Side-chain replacements in a minibinder against a Streptomyces deaminase-like domain protein

The target is a Streptomyces protein annotated as containing an aminodeoxyfutalosine deaminase/imidazolonepropionase-like composite domain. Its site combines a strand and proline-rich loops with part of a helix.

Target sequence: MRTLHVAEHSPETAVLVSGASVAAVGPYDDLAAAHPSARTRRWPGILTPGLLNPYAPELLEATYHPDPREADTLGVDPIGGERARALFATDPARLGASARRGVQRLLAHGTVAVAGTLRTRPALDAVRRAPLAQGQRPPTLPGPPSLSPTPLILLPPLSPNSPARFAIFDVRDRQDLVSRGAGTCVATVLEGRLVYRAR

Starting binder, 75 residues: MRLLVESTPIDGGRRLTVRVFRPDGELLAEHEFEFRAGRIYLLTAEVDGEPAWLAFEVPASNDDRTRRQEVEVLR

In silico complex, binder last:
């Protein structure tokens, strides 16, 4: 089955997905006419190649993402710094589950790739299972780690036969994405699968 | 701002030529990089004396074609 994704404010960049791959990219009207049997998925906002987040070690190994069952004691927000170090030192088993929850937050921010060296097997496994692509970064980055960093970094444009990997943000255009940040993500697709959808 | 990224296969990777254009078509900068296959890289390219951040993916599969694409840099 083939799925044709199109977002309201980016009709020139519709994506025909076949299995785990991009079969075609282009204007929605052209692709819909050429592929009448494809299922259409319509989204608000704009369709993008998705984001690279360069803070993988900071977000997945130095930040604790609380278990929902701990919310009464630890809250729901990510915990960084000395508190995170203490939580991991007290119970090293927390790292794997925390890294998996961190990956889910990255997906909810339109992240399709991460950069930075991961040092722990559980964090590496979490990234691979998503699956998030992994990359290298410069030793020094501007600004603090964030799920919506400044600047936001897009991957290269989608092309035929590339992995079906992209993100959709409920914004008017790319400048509105910059202004409002990656939390505007409404869908993330990895290997042709919808791995995140906003409610 | 738009970047024209041209990537050409080389032994064990790709050569990336990044040309930076204003919307009106003026060429502002040109940079060249070489990458090993199978990785994503986060790079800087200088534009008007300031860094622009660019992600580039070198596919793991053998692809010996020259590729050319426009990339929008978010600032």
């Amino acid at each position: 089955m083939r799925t044709l994704h199109v977002a309201e404010h980016s009709p020139e960049t519709a994506v025909l997905v076949s299995g785990a791959s991009v079969a075609a990219v282009g204007p929605y009207d052209d692709l819909a006419a050429a592929h009448p049997s494809a299922r259409t998925r319509r989204w608000p906002g704009i369709l993008t190649p998705g984001l690279l987040n360069p803070y993988a070690p900071e977000l997945l190994e130095a930040t604790y993402h609380p278990d929902p069952r701990e919310a009464d004691t630890l809250g729901v927000d990510p915990i960084g710094g000395e508190r995170a170090r203490a939580l991991f030192a007290t119970d090293p088993a927390r790292l794997g589950a925390s890294a998996r929850r961190g990956v889910q937050r990255l997906l909810a921010h339109g992240t399709v790739a991460v950069a930075g060296t991961l040092r722990t097997r559980p964090a590496l496994d979490a990234v691979r299972r998503a699956p998030l692509a992994q990359g290298q970064r410069p030793p020094t980055l501007p600004g603090p780690p964030s799920l919506s960093p400044t600047p936001l970094i897009l991957l290269p444009p989608l092309s035929p036969n590339s992995p079906a990997r992209f993100a959709i943000f409920d914004v008017r255009d790319r400048q509105d994405l910059v202004s409002r940040g990656a939390g505007t993500c409404v869908a993330t697709v990895l290997e042709g699968r919808l791995v995140y959808r906003a409610r | 701002m738009r970047l024209l990224v041209e990537s050409t296969p080389i032994d064990g990777g790709r050569r990336l030529t990044v040309r930076v254009f204003r919307p009106d078509g003026e060429l502002l900068a040109e940079h060249e990089f070489e990458f090993r296959a199978g990785r994503i890289y986060l790079l800087t390219a200088e534009v008007d004396g300031e860094p622009a951040w660019l992600a580039f993916e070198v596919p793991a599969s053998n692809d010996d074609r020259t590729r050319r694409q426009e990339v929008e840099v978010l600032r």

At the outset, binder residues 40 to 42 run alongside target Gly135 to Pro138, binder Trp53 and Leu74 cover largely nonpolar patches, and binder Glu57 and Glu72 pair with target arginines. All structures and binding effects here are computed, with no experimental measurement. Each step makes one replacement in the reference, the best design up to that point.

1. Binder Arg39, a strand residue that grazes target Gln136, is changed to Glu. Predicted affinity is essentially unchanged, and the starting design remains the reference. Glu39 hydrogen-bonds to Gln136, but the binder loses contacts with target Pro54 and Pro138, which may offset the gain.

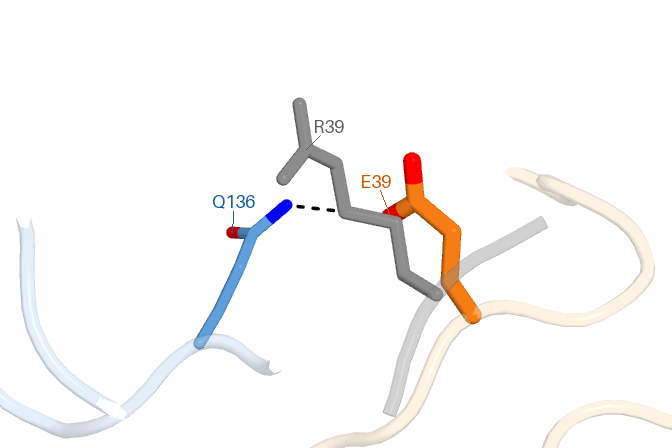
Arg39 to Glu beside target Gln136, with the old side chain gray, the new one orange and target residues blue, as in all close-ups. Here and below, any dashes link polar atoms that lie close in one sampled model; the text counts only contacts that most of the models share.

2. Binder Leu42, on the same strand, lies against target Leu52, Pro54, Arg137, Pro138 and Ile153 and shares a backbone hydrogen bond with Gln136. Replacing it with Met is expected to enhance affinity, and this design becomes the reference. Met42 keeps the same packing partners, though not the hydrogen bond, while binder Ile40 gains contact with target Leu52 and Ala133. The flexible, unbranched chain probably fits this largely nonpolar pocket better.

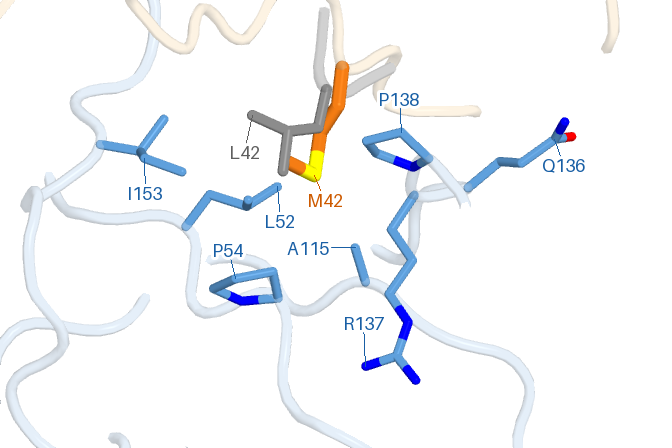
Leu42 to Met among target Leu52, Pro54, Ala115, Gln136, Arg137, Pro138 and Ile153.

3. On the next strand, binder Glu57 forms a salt bridge with target Arg165. Glu57 to Gln is computed to be favorable and is carried forward. The neutral amide hydrogen-bonds to Arg165, and binder Met42 now reaches target Leu141, although Ile40 loses contact with Ala133 and Gln134. A hydrogen bond apparently suffices here, perhaps because an amide costs less to desolvate than a carboxylate.

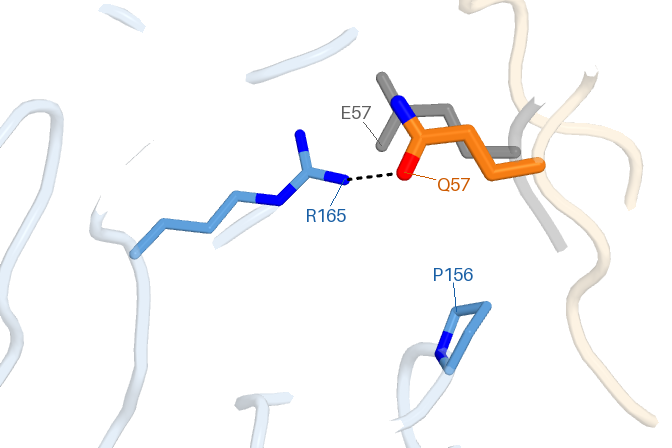
Glu57 to Gln near target Pro156 and Arg165.

4. Binder Ile40 rests on target Leu155 and makes a backbone hydrogen bond with Gln136. With Val in its place, predicted affinity decreases sharply, and the reference stands. The binder can no longer be placed reliably on the target. Val is only one carbon smaller, suggesting that the full reach of Ile helps seat this strand.

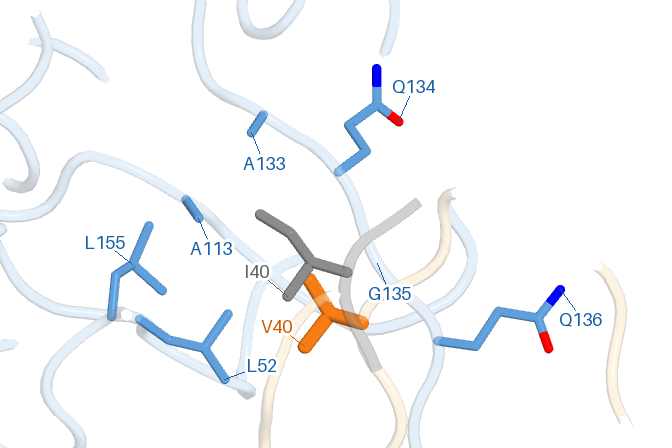
Ile40 to Val among target Leu52, Ala113, Ala133, Gln134, Gly135, Gln136 and Leu155.

5. Binder Met42, which touches target Leu52, Pro54, Arg137, Pro138, Leu141 and Ile153, is returned to Leu, now with Gln57 present. The variant ranks far lower, so Met stays. Leu42 retains the backbone hydrogen bond that Met42 makes with Gln136 in the reference, but loses Leu52, Pro54 and Leu141. The branched chain seems unable to span the pocket in this background.

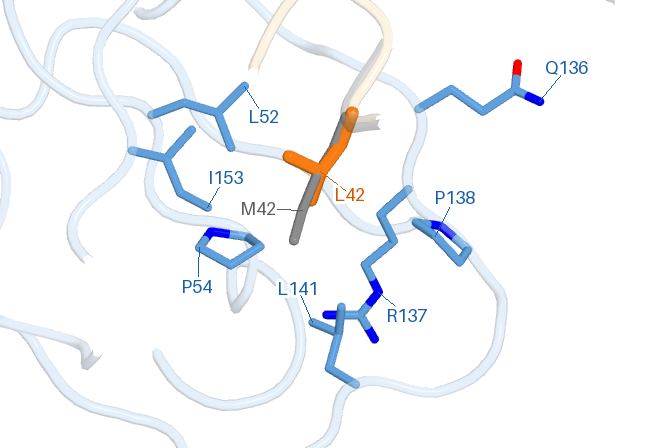
Met42 to Leu among target Leu52, Pro54, Gln136, Arg137, Pro138, Leu141 and Ile153.

6. Binder Tyr41, between Ile40 and Met42, leans on target Gln136. Tyr41 to Asn is predicted to bind better and becomes the reference. Asn41 keeps that contact and adds a hydrogen bond to the Gln136 backbone. Binder Phe33 and Glu34 also engage Gln136, and Arg39 meets target Gln134, although Ile40 loses its backbone bond to Gln136. The smaller polar residue may let the neighboring binder strand approach.

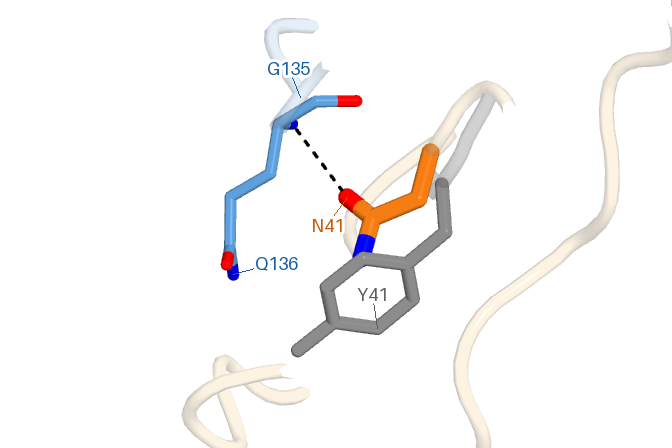
Tyr41 to Asn beside target Gly135 and Gln136.

7. Binder Glu70, on the last strand, only brushes target Pro156 and Pro157. Its replacement with Arg is expected to reduce affinity greatly and is not kept. No dependable binding geometry emerges. The slight original contacts do not explain this, though a long cationic chain may suit an arginine-bearing site poorly.

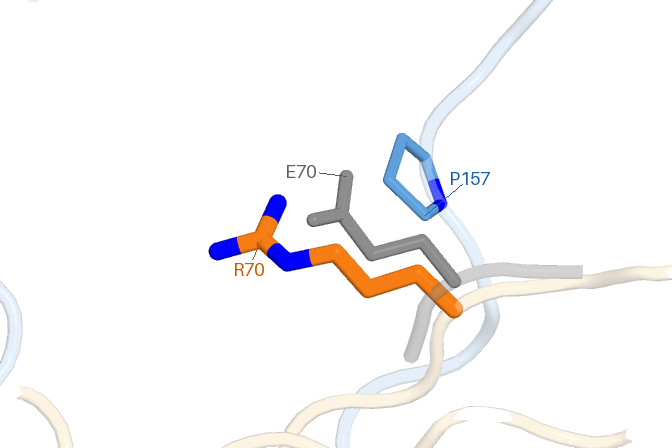
Glu70 to Arg near target Pro157.

8. Binder Ala55, a strand residue in contact with target Leu52, becomes Asp. The change is computed to be strongly unfavorable, and Ala is retained. The arrangement of the complex becomes uncertain, plausibly because a carboxylate is forced against a nonpolar surface with no compensating charge.

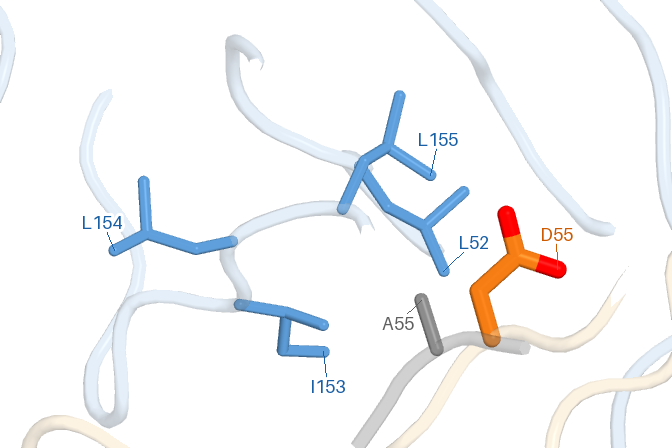
Ala55 to Asp near target Leu52, Ile153, Leu154 and Leu155.

9. Binder Glu72, on the last strand, touches target Leu154 and forms a salt bridge with helical Arg174. Glu72 to Met ranks far lower and is discarded. The prediction does not settle on a bound position. Met could cover the leucine but cannot pair with the arginine, so loss of that interaction is the likely cause.

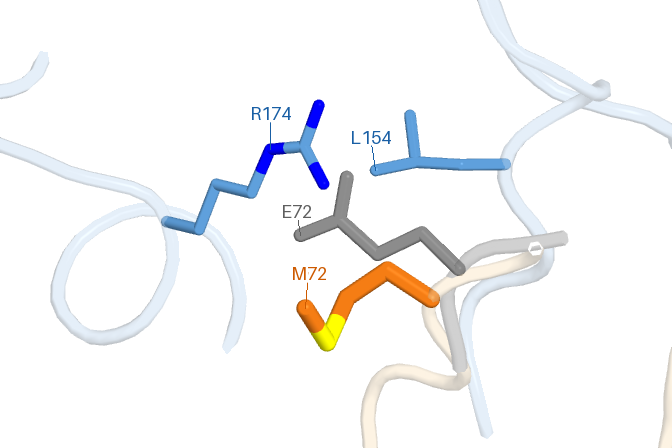
Glu72 to Met beside target Leu154 and Arg174.

10. Binder Asn41, which contacts target Gln136 and hydrogen-bonds to its backbone, is shortened to Ser. Predicted affinity decreases, so Asn remains. Ser41 preserves both interactions, but binder Arg39 and Ile40 lose their contacts with target Gln134, and Gln57 loses its bond to Arg165. The longer amide may hold the surrounding interface in better register.

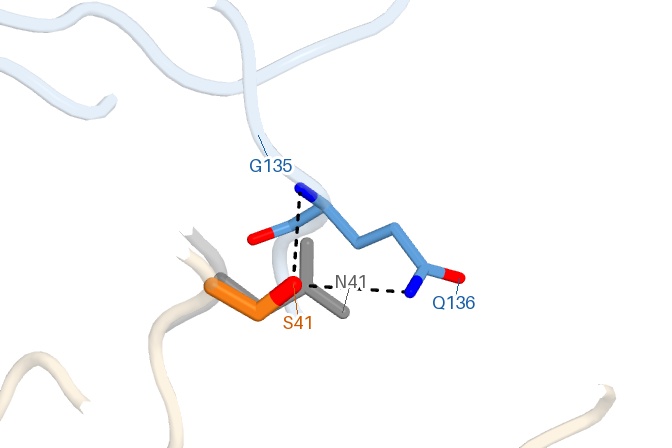
Asn41 to Ser beside target Gly135 and Gln136.

11. Binder Arg36, a loop residue in marginal contact with target Gln136, is replaced with Pro. This design is predicted to bind much worse and is set aside. Pro36 makes no persistent target contact, binder Phe33 and Glu34 disengage from Gln136, and Arg39 leaves target Gly135. The constrained proline backbone probably reshapes the loop linking these residues.

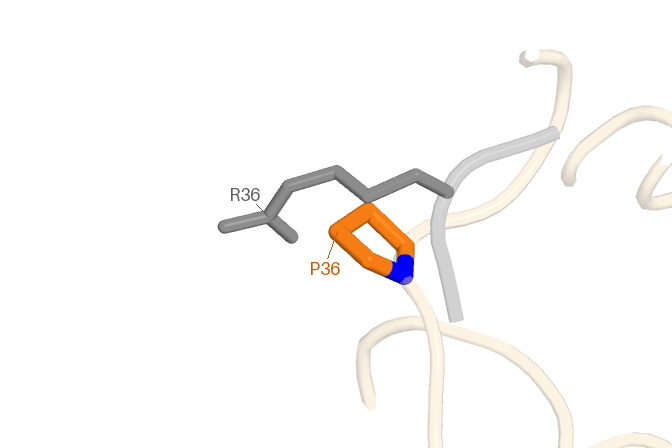
Arg36 to Pro, with the old binder superposed on the new pose and no target residue close enough to be drawn.

12. Binder Leu54, a strand residue, lightly touches target Ile153. Leu54 to Tyr is computed to be highly unfavorable, leaving the reference unchanged. The bound orientation is poorly defined. So slight a contact does not account for this, and the larger ring may instead disturb the binder's own packing.

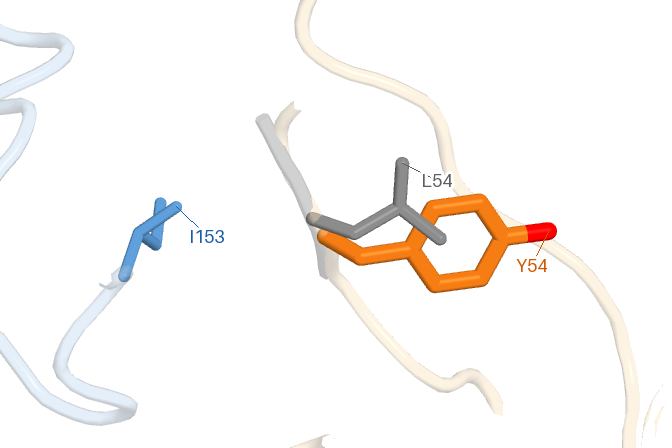
Leu54 to Tyr near target Ile153.

13. Binder Glu70, at the fringe of target Pro156 and Pro157, is now changed to Ile. The design ranks about level with the reference, which keeps Glu. Ile70 skims the same prolines. The negative charge thus appears dispensable, and the result of step 7 more likely reflects the charge or length of Arg.

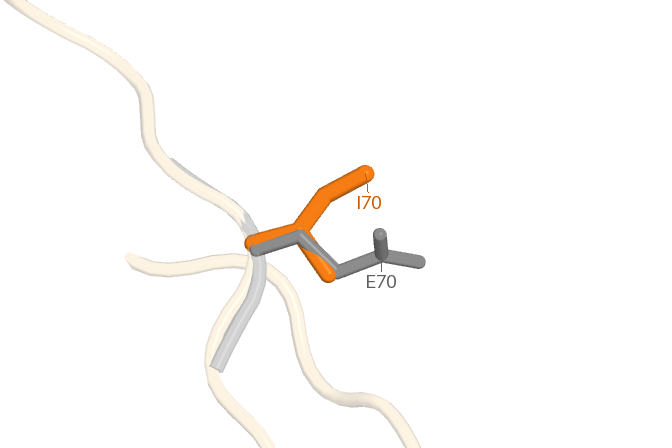
Glu70 to Ile, with no target residue close enough to be drawn.

14. Binder Leu43, next to Met42, has no lasting contact with the target. Replacing it with Phe is expected to reduce affinity, and Leu is kept. Phe43 also stays off the target. Binder Ile40 gains contacts with target Leu52 and Gln136, but Phe33 and Glu34 lose Gln136, and Arg39 loses Gln134. The added bulk may act indirectly by shifting the binder's strands.

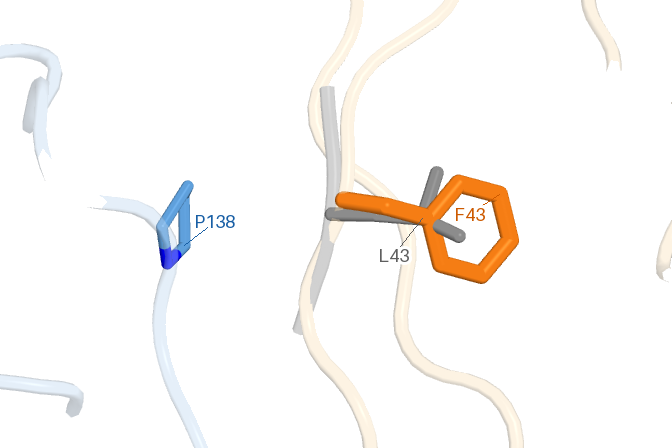
Leu43 to Phe near target Pro138.

15. Binder Met42, in the pocket lined by target Leu52, Pro54, Arg137, Pro138, Leu141 and Ile153, is enlarged to Trp. Predicted affinity decreases steeply, and Met is retained. No trustworthy complex is obtained. The rigid indole is probably too large for a space that accommodates flexible Met.

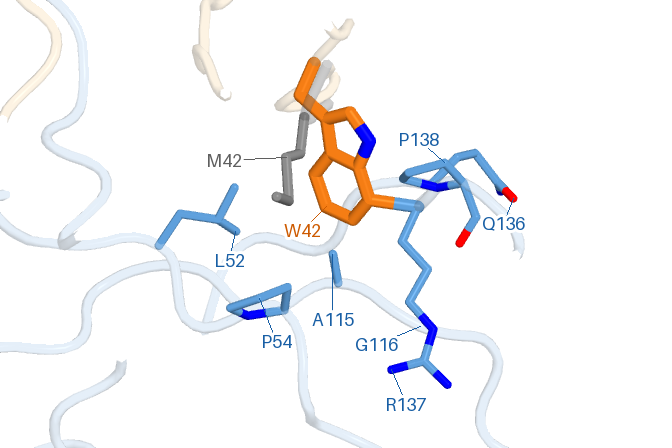
Met42 to Trp among target Leu52, Pro54, Ala115, Gly116, Gln136, Arg137 and Pro138.

The best design overall is that of step 6, combining Leu42 to Met, Glu57 to Gln and Tyr41 to Asn. It ranks far higher than the start, and its interface is predicted with confidence.

Final sequence: MRLLVESTPIDGGRRLTVRVFRPDGELLAEHEFEFRAGRINMLTAEVDGEPAWLAFQVPASNDDRTRRQEVEVLR

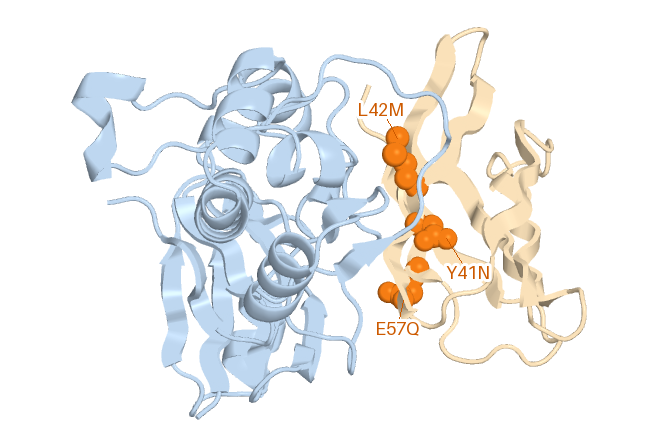
The final complex, with the target pale blue, the binder pale orange and side chains that differ from the start as orange spheres.

For this target, the predictions favor a binder strand that pairs with the backbone of target Gln134 to Gln136. It should carry Ile40 against target Ala113, Leu155 and Arg165, a compact amide at Asn41 beside Gln136, and flexible Met42 in the pocket between Leu52 and Pro138. Nearby, they favor small, nonpolar Ala55 against target Leu52, neutral Gln57 at Arg165 and acidic Glu72 at Arg174. Binder Trp53, over target Leu141, Pro142, Pro151 and Ile153, and Leu74, over Leu152, Leu154 and the helix, also carry the interface, though neither is varied.

On the binder, the predictions disfavor Val at 40, Tyr or Ser at 41, Leu or Trp at 42, Asp at 55 and Met at 72. Positions with little target contact also need care: Glu at 39 and Ile at 70 are tolerated, but Pro at 36, aromatic rings at 43 or 54 and Arg at 70 are all expected to reduce affinity.